Engineer: The surface this antibody Fv covers is mostly helical, mixing charged and polar side chains with hydrophobic ones. It belongs to a DUF1330 domain-containing protein from Pseudomonadota.

The target is: MTAYLIVYRETPVTDPEAIAEYSRRNQENAPASQAQFSVVPRVVYGKAEGLEGPTPDGVVMLEFPTVEAARGWYESEAYQQAIPFRLKAAKWRVVLVEGLG

The starting design is: VH: EVQLEQSGAELMKPGASVKISCKATGYDITKDFMEWIKQRPGHSLEWIGEILAKNGLKYYNEKVKGKVTFTADASSNTAYMQLSSLTSEDSAVYYCARNFDGYDYWGQGTTLTVSS VL: DIELTQSPATLSVTPGDSVSLSCRASQSVYKGLHWYQQKSHESPRLLIKYVTTLESGIPSRFSGSGSGTDFTLSINSVETEDFGVYFCQQGFGPPYTFGGGTKLDIK

Analyst: Numbering runs sequentially along each chain. All structures and binding effects here are computed, and would need experiments to confirm them.

Engineer: The first round pairs Y to W at heavy-chain position 59 with Y to V at light-chain position 30. What happens?

Analyst: The pair gives a far better predicted binder and becomes the reference, the design that later replacements build on and are compared with. Heavy-chain W59 keeps tyrosine's hydrogen bond to target D15 and contact with K88, and its larger ring also reaches A18 and F85. Light-chain V30 still touches target Y74 and adds Q80, while light-chain P94 gains target P84. Broader packing probably helps, but this round cannot divide the credit.

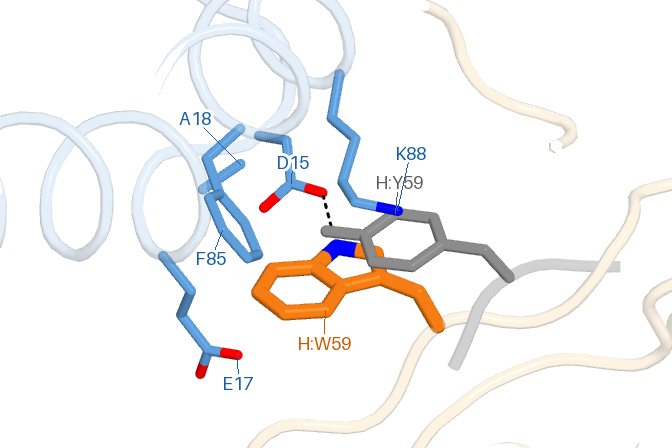
Heavy-chain Y to W at position 59, with the old side chain gray, the new orange, and target D15, A18, F85 and K88 blue. Dashes in these pictures mark polar contacts in a single prediction; the text follows the consensus of the predictions, so the two can differ.

Engineer: What about G to A at light-chain position 91?

Analyst: Predicted binding is essentially unchanged, so glycine stays. Either residue only grazes target P84, and the added methyl finds no new partner.

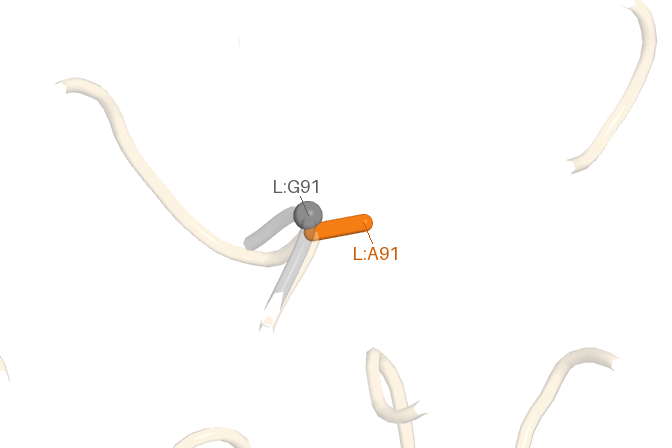
Light-chain G to A at position 91, with no target residue near enough to show.

Engineer: And E to W at heavy-chain position 50?

Analyst: The calculation strongly disfavors it, and glutamate remains. Heavy-chain E50 forms a salt bridge with target K88, whereas the tryptophan design cannot be placed reliably. Lost charge pairing and added bulk are both plausible causes.

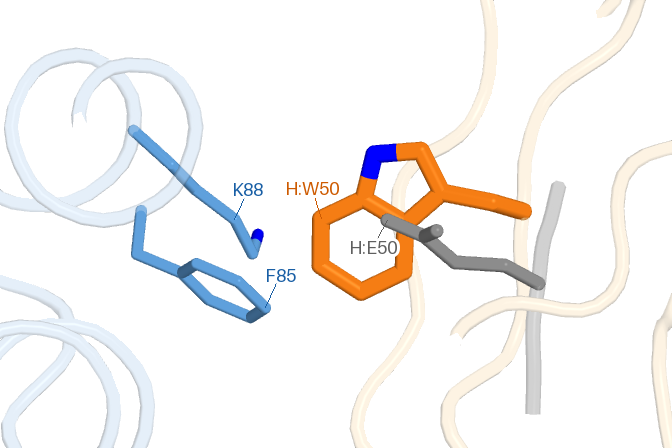
Heavy-chain E to W at position 50, beside target F85 and K88.

Engineer: How does P to D at light-chain position 94 fare?

Analyst: It is expected to help, and joins the reference. Proline rests against target P84 and K88; aspartate instead forms a salt bridge with that lysine. The pairing seems to outweigh the loss of hydrogen bonds from heavy-chain D101 to target Q81 and from the light-chain G32 backbone to target Q80.

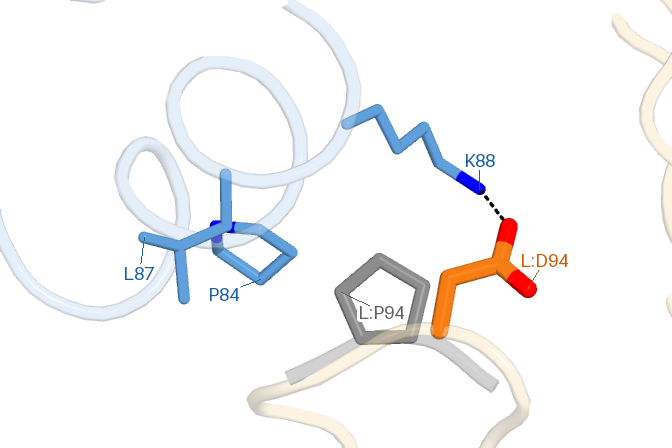
Light-chain P to D at position 94, with target P84, L87 and K88.

Engineer: What comes of W to Y at heavy-chain position 59?

Analyst: This is a poorer predicted binder, so tryptophan stays. Tyrosine holds the hydrogen bond to target D15 and contact with K88, but misses A18 and F85. This reversal isolates tryptophan's contribution, which likely comes from covering those hydrophobic residues.

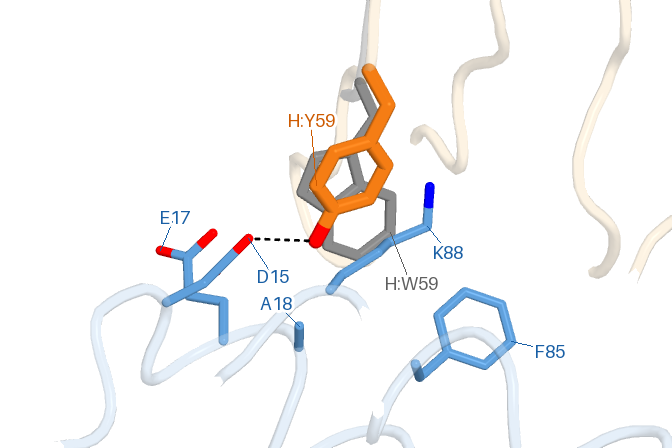
Heavy-chain W to Y at position 59, among target D15, A18, F85 and K88.

Engineer: And D to I at light-chain position 94?

Analyst: That is expected to hurt, and the reference keeps aspartate. Isoleucine touches target P84, F85 and K88, but the lysine loses its salt bridges to both this position and heavy-chain E50. A backbone hydrogen bond between light-chain K31 and target Q80 also goes. With proline and isoleucine both behind aspartate, charge appears to matter more here than nonpolar contact.

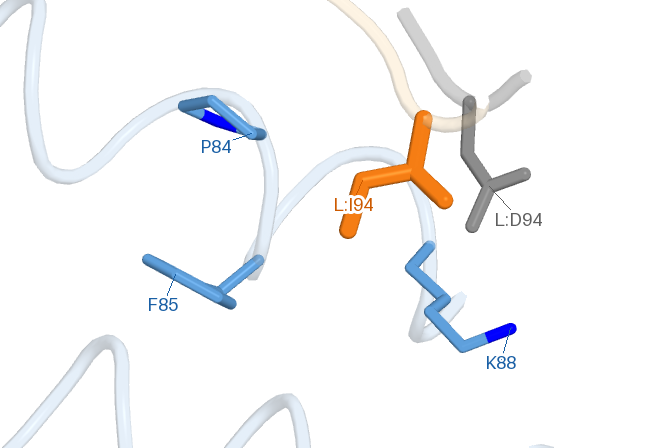
Light-chain D to I at position 94, near target P84, F85 and K88.

Engineer: What does Y to F at light-chain position 96 do?

Analyst: It makes a far poorer predicted binder and is dropped. Both rings lie against target P84, but phenylalanine lacks the hydroxyl that hydrogen-bonds to K88. Light-chain Y50 also loses target Q81, although heavy-chain D101 regains its hydrogen bond there. The missing hydroxyl is the likely cause.

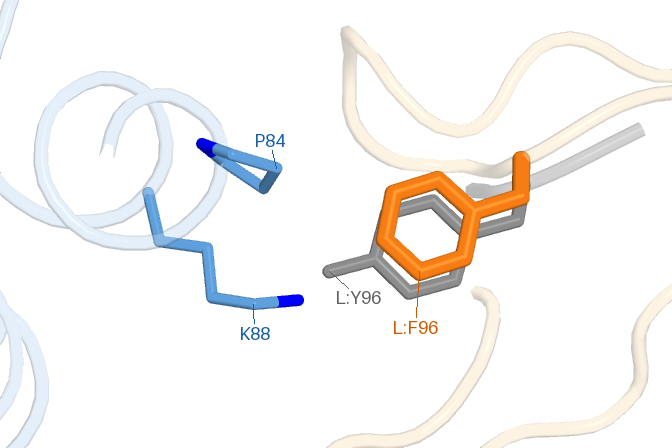
Light-chain Y to F at position 96, with target P84 and K88.

Engineer: How about Y to M at light-chain position 50?

Analyst: It is disfavored by the calculation, leaving the reference as it is. Tyrosine spans target E77, Q80 and Q81; methionine misses Q81, and heavy-chain D101 now sits near the similarly negative target E77. A flat ring may cover this patch better than a flexible chain.

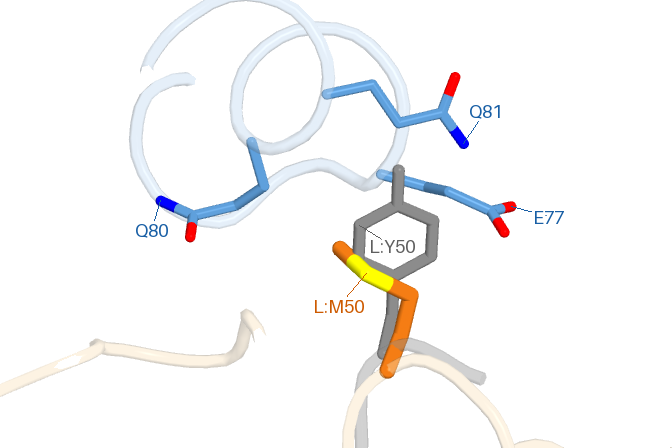
Light-chain Y to M at position 50, beside target E77, Q80 and Q81.

Engineer: And K to R at heavy-chain position 54?

Analyst: The calculation favors arginine, which is carried forward. Lysine has no lasting target contact, while arginine forms a salt bridge with target E21. That apparently outweighs its closeness to the positive target R24, the approach of heavy-chain D101 to target E77, and heavy-chain L57 losing touch with target E21.

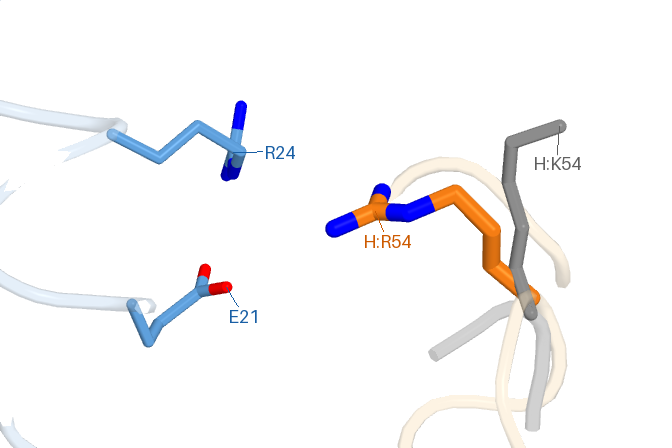
Heavy-chain K to R at position 54, with target E21 and R24.

Engineer: What follows from L to F at heavy-chain position 52?

Analyst: It is expected to hurt greatly, so leucine stays. Leucine only brushes target E21, and the phenylalanine design has no dependable modelled arrangement. The ring may not fit, but the contacts do not establish why.

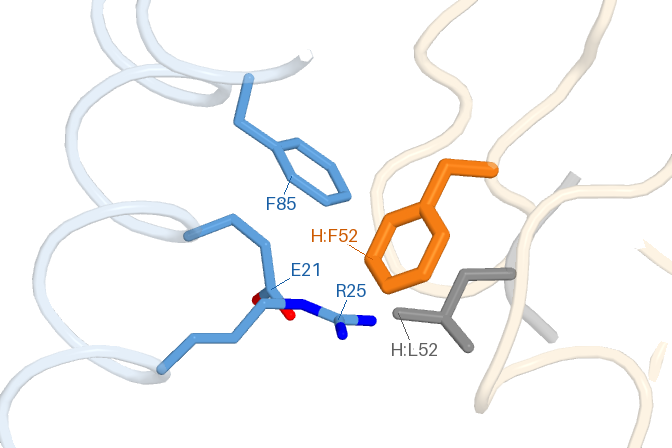
Heavy-chain L to F at position 52, near target E21, R25 and F85.

Engineer: This round combines D to Y at heavy-chain position 101 with Y to F at light-chain position 50. How does it do?

Analyst: The result is a better predicted binder, and both replacements enter the reference. Heavy-chain Y101 removes a negative charge beside target E77 and lies against E77, A78 and Q81. Light-chain F50 keeps tyrosine's contacts with target E77, Q80 and Q81. Elsewhere, heavy-chain N99 gains a hydrogen bond to target Q81, and heavy-chain F33 and R54 settle against target E21 and R24, respectively. Less repulsion and more packing could explain the gain, though neither replacement is isolated.

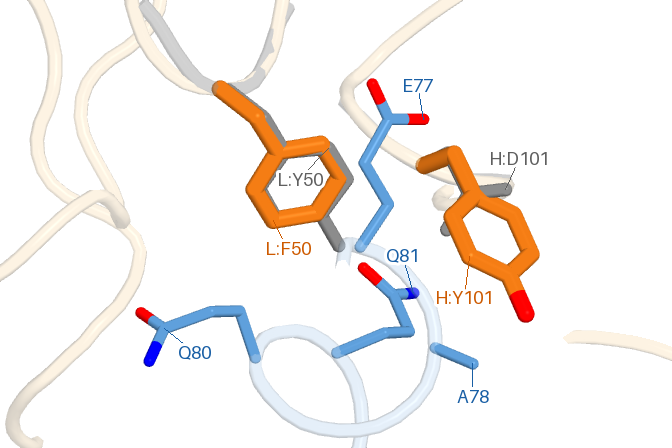
Light-chain Y to F at position 50 and heavy-chain D to Y at position 101, with target E77, A78, Q80 and Q81.

Engineer: What about Y to L at light-chain position 96?

Analyst: Leucine is disfavored by the calculation and is not kept. It retains neither tyrosine's contact with target P84 nor its hydrogen bond to K88, and light-chain T53 loses packing against target E77. This again suggests that tyrosine's reach and hydroxyl matter, though the contacts leave phenylalanine's larger penalty unexplained.

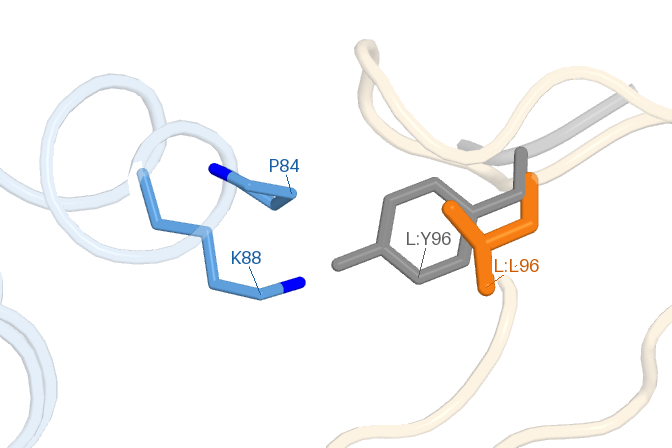
Light-chain Y to L at position 96, beside target P84 and K88.

Engineer: And two light-chain replacements, F to Y at position 50 and T to D at position 53?

Analyst: Together they are expected to hurt, so neither stays. Light-chain T53 hydrogen-bonds to target E77, whereas aspartate puts a like charge beside it. Light-chain Y50 and heavy-chain N99 lose target Q81, and heavy-chain Y101 loses target A78. Repulsion is plausible, but its share is uncertain.

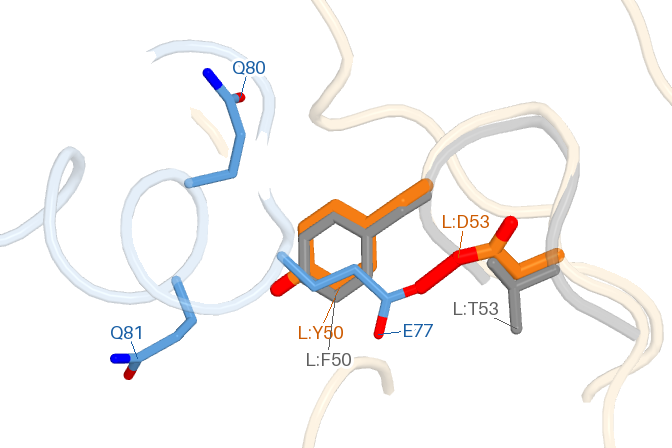
Light-chain F to Y at position 50 and T to D at position 53, with target E77, Q80 and Q81.

Engineer: What of two heavy-chain replacements, Y to Q at position 101 and G to T at position 102?

Analyst: They yield a poorer predicted binder, and the reference stands. Glutamine keeps target Q81 but gives up E77 and A78, while threonine lacks even glycine's faint contact with Q81. Heavy-chain N99 loses its hydrogen bond, and heavy-chain R54 its packing against target R24. Either the lost ring or reduced loop flexibility could be responsible.

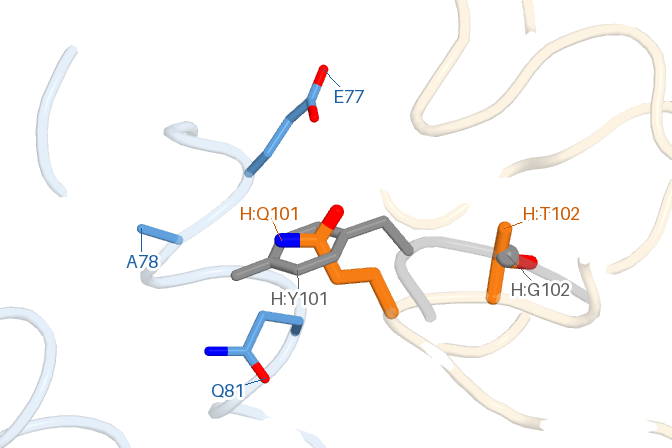
Heavy-chain Y to Q at position 101 and G to T at position 102, near target E77, A78 and Q81.

Engineer: How do light-chain G to E at position 91 and Y to S at position 96 fare?

Analyst: The calculation disfavors the pair, and both are dropped. Glutamate, like glycine, only skims target P84, and it also brushes Q80. Serine loses tyrosine's hold on target P84 and K88. Light-chain G32 regains its backbone hydrogen bond to target Q80, and heavy-chain W59 shifts some packing from target D15 to E17. Losing tyrosine fits the earlier rounds, but glutamate may contribute.

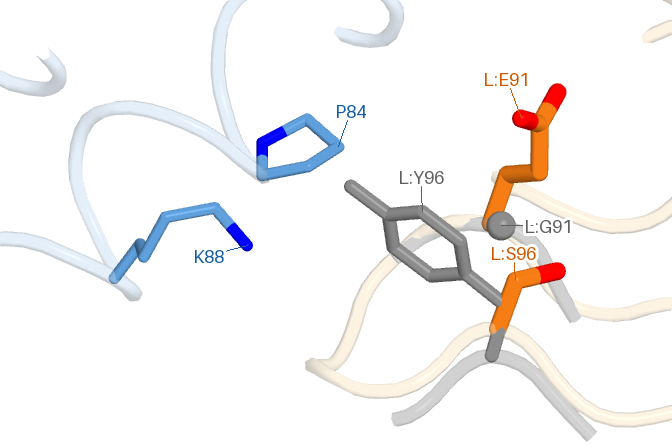
Light-chain Y to S at position 96 and G to E at position 91, with target P84 and K88.

Engineer: And heavy-chain W to Y at position 59 with Y to K at position 101?

Analyst: This combination is expected to hurt and is not adopted. Heavy-chain Y59 again misses target A18 and F85. Heavy-chain K101 touches only target Q81, losing A78 and E77 despite its complementary charge, and heavy-chain N99 loses its hydrogen bond. Reduced packing at both sites may be the cause.

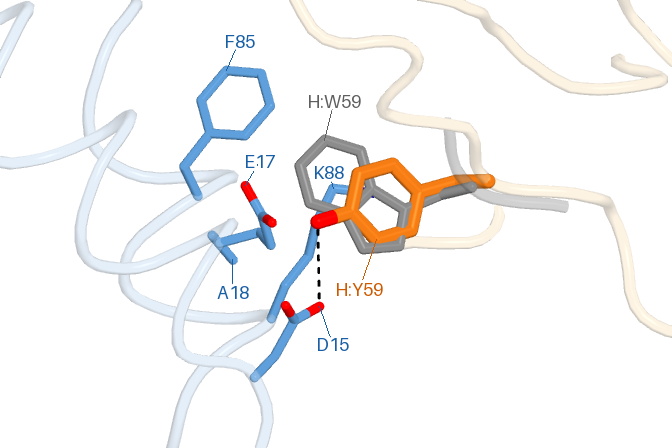
Heavy-chain W to Y at position 59, beside target D15, A18, F85 and K88.

Engineer: Which design comes out best overall?

Analyst: The current reference, a far better predicted binder than the start, with a confidently modelled interface. It carries heavy-chain R54, W59 and Y101, and light-chain V30, F50 and D94.

Its sequence is: VH: EVQLEQSGAELMKPGASVKISCKATGYDITKDFMEWIKQRPGHSLEWIGEILARNGLKWYNEKVKGKVTFTADASSNTAYMQLSSLTSEDSAVYYCARNFYGYDYWGQGTTLTVSS VL: DIELTQSPATLSVTPGDSVSLSCRASQSVVKGLHWYQQKSHESPRLLIKFVTTLESGIPSRFSGSGSGTDFTLSINSVETEDFGVYFCQQGFGDPYTFGGGTKLDIK

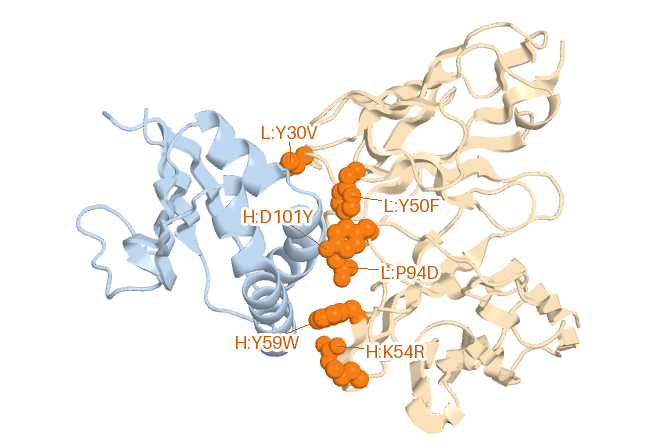
The whole final complex, with the target pale blue, the binder pale orange and the changed side chains as orange spheres.

Engineer: So what does this target want from a binder?

Analyst: The predictions favor surrounding target K88 with acids at heavy-chain 50 and light-chain 94, plus a tyrosine hydroxyl at light-chain 96. They favor tryptophan at heavy-chain 59 to cover target A18 and F85, and arginine at heavy-chain 54 to pair with target E21. Around target E77 and Q81, they prefer aromatic rings at heavy-chain 101 and light-chain 50 and a neutral hydrogen-bond donor at light-chain 53, though that evidence comes mostly from paired replacements. They argue against acids beside target E77, bulky rings at heavy-chain 50 or 52, and trading the polar partners of target K88 for hydrophobic contact.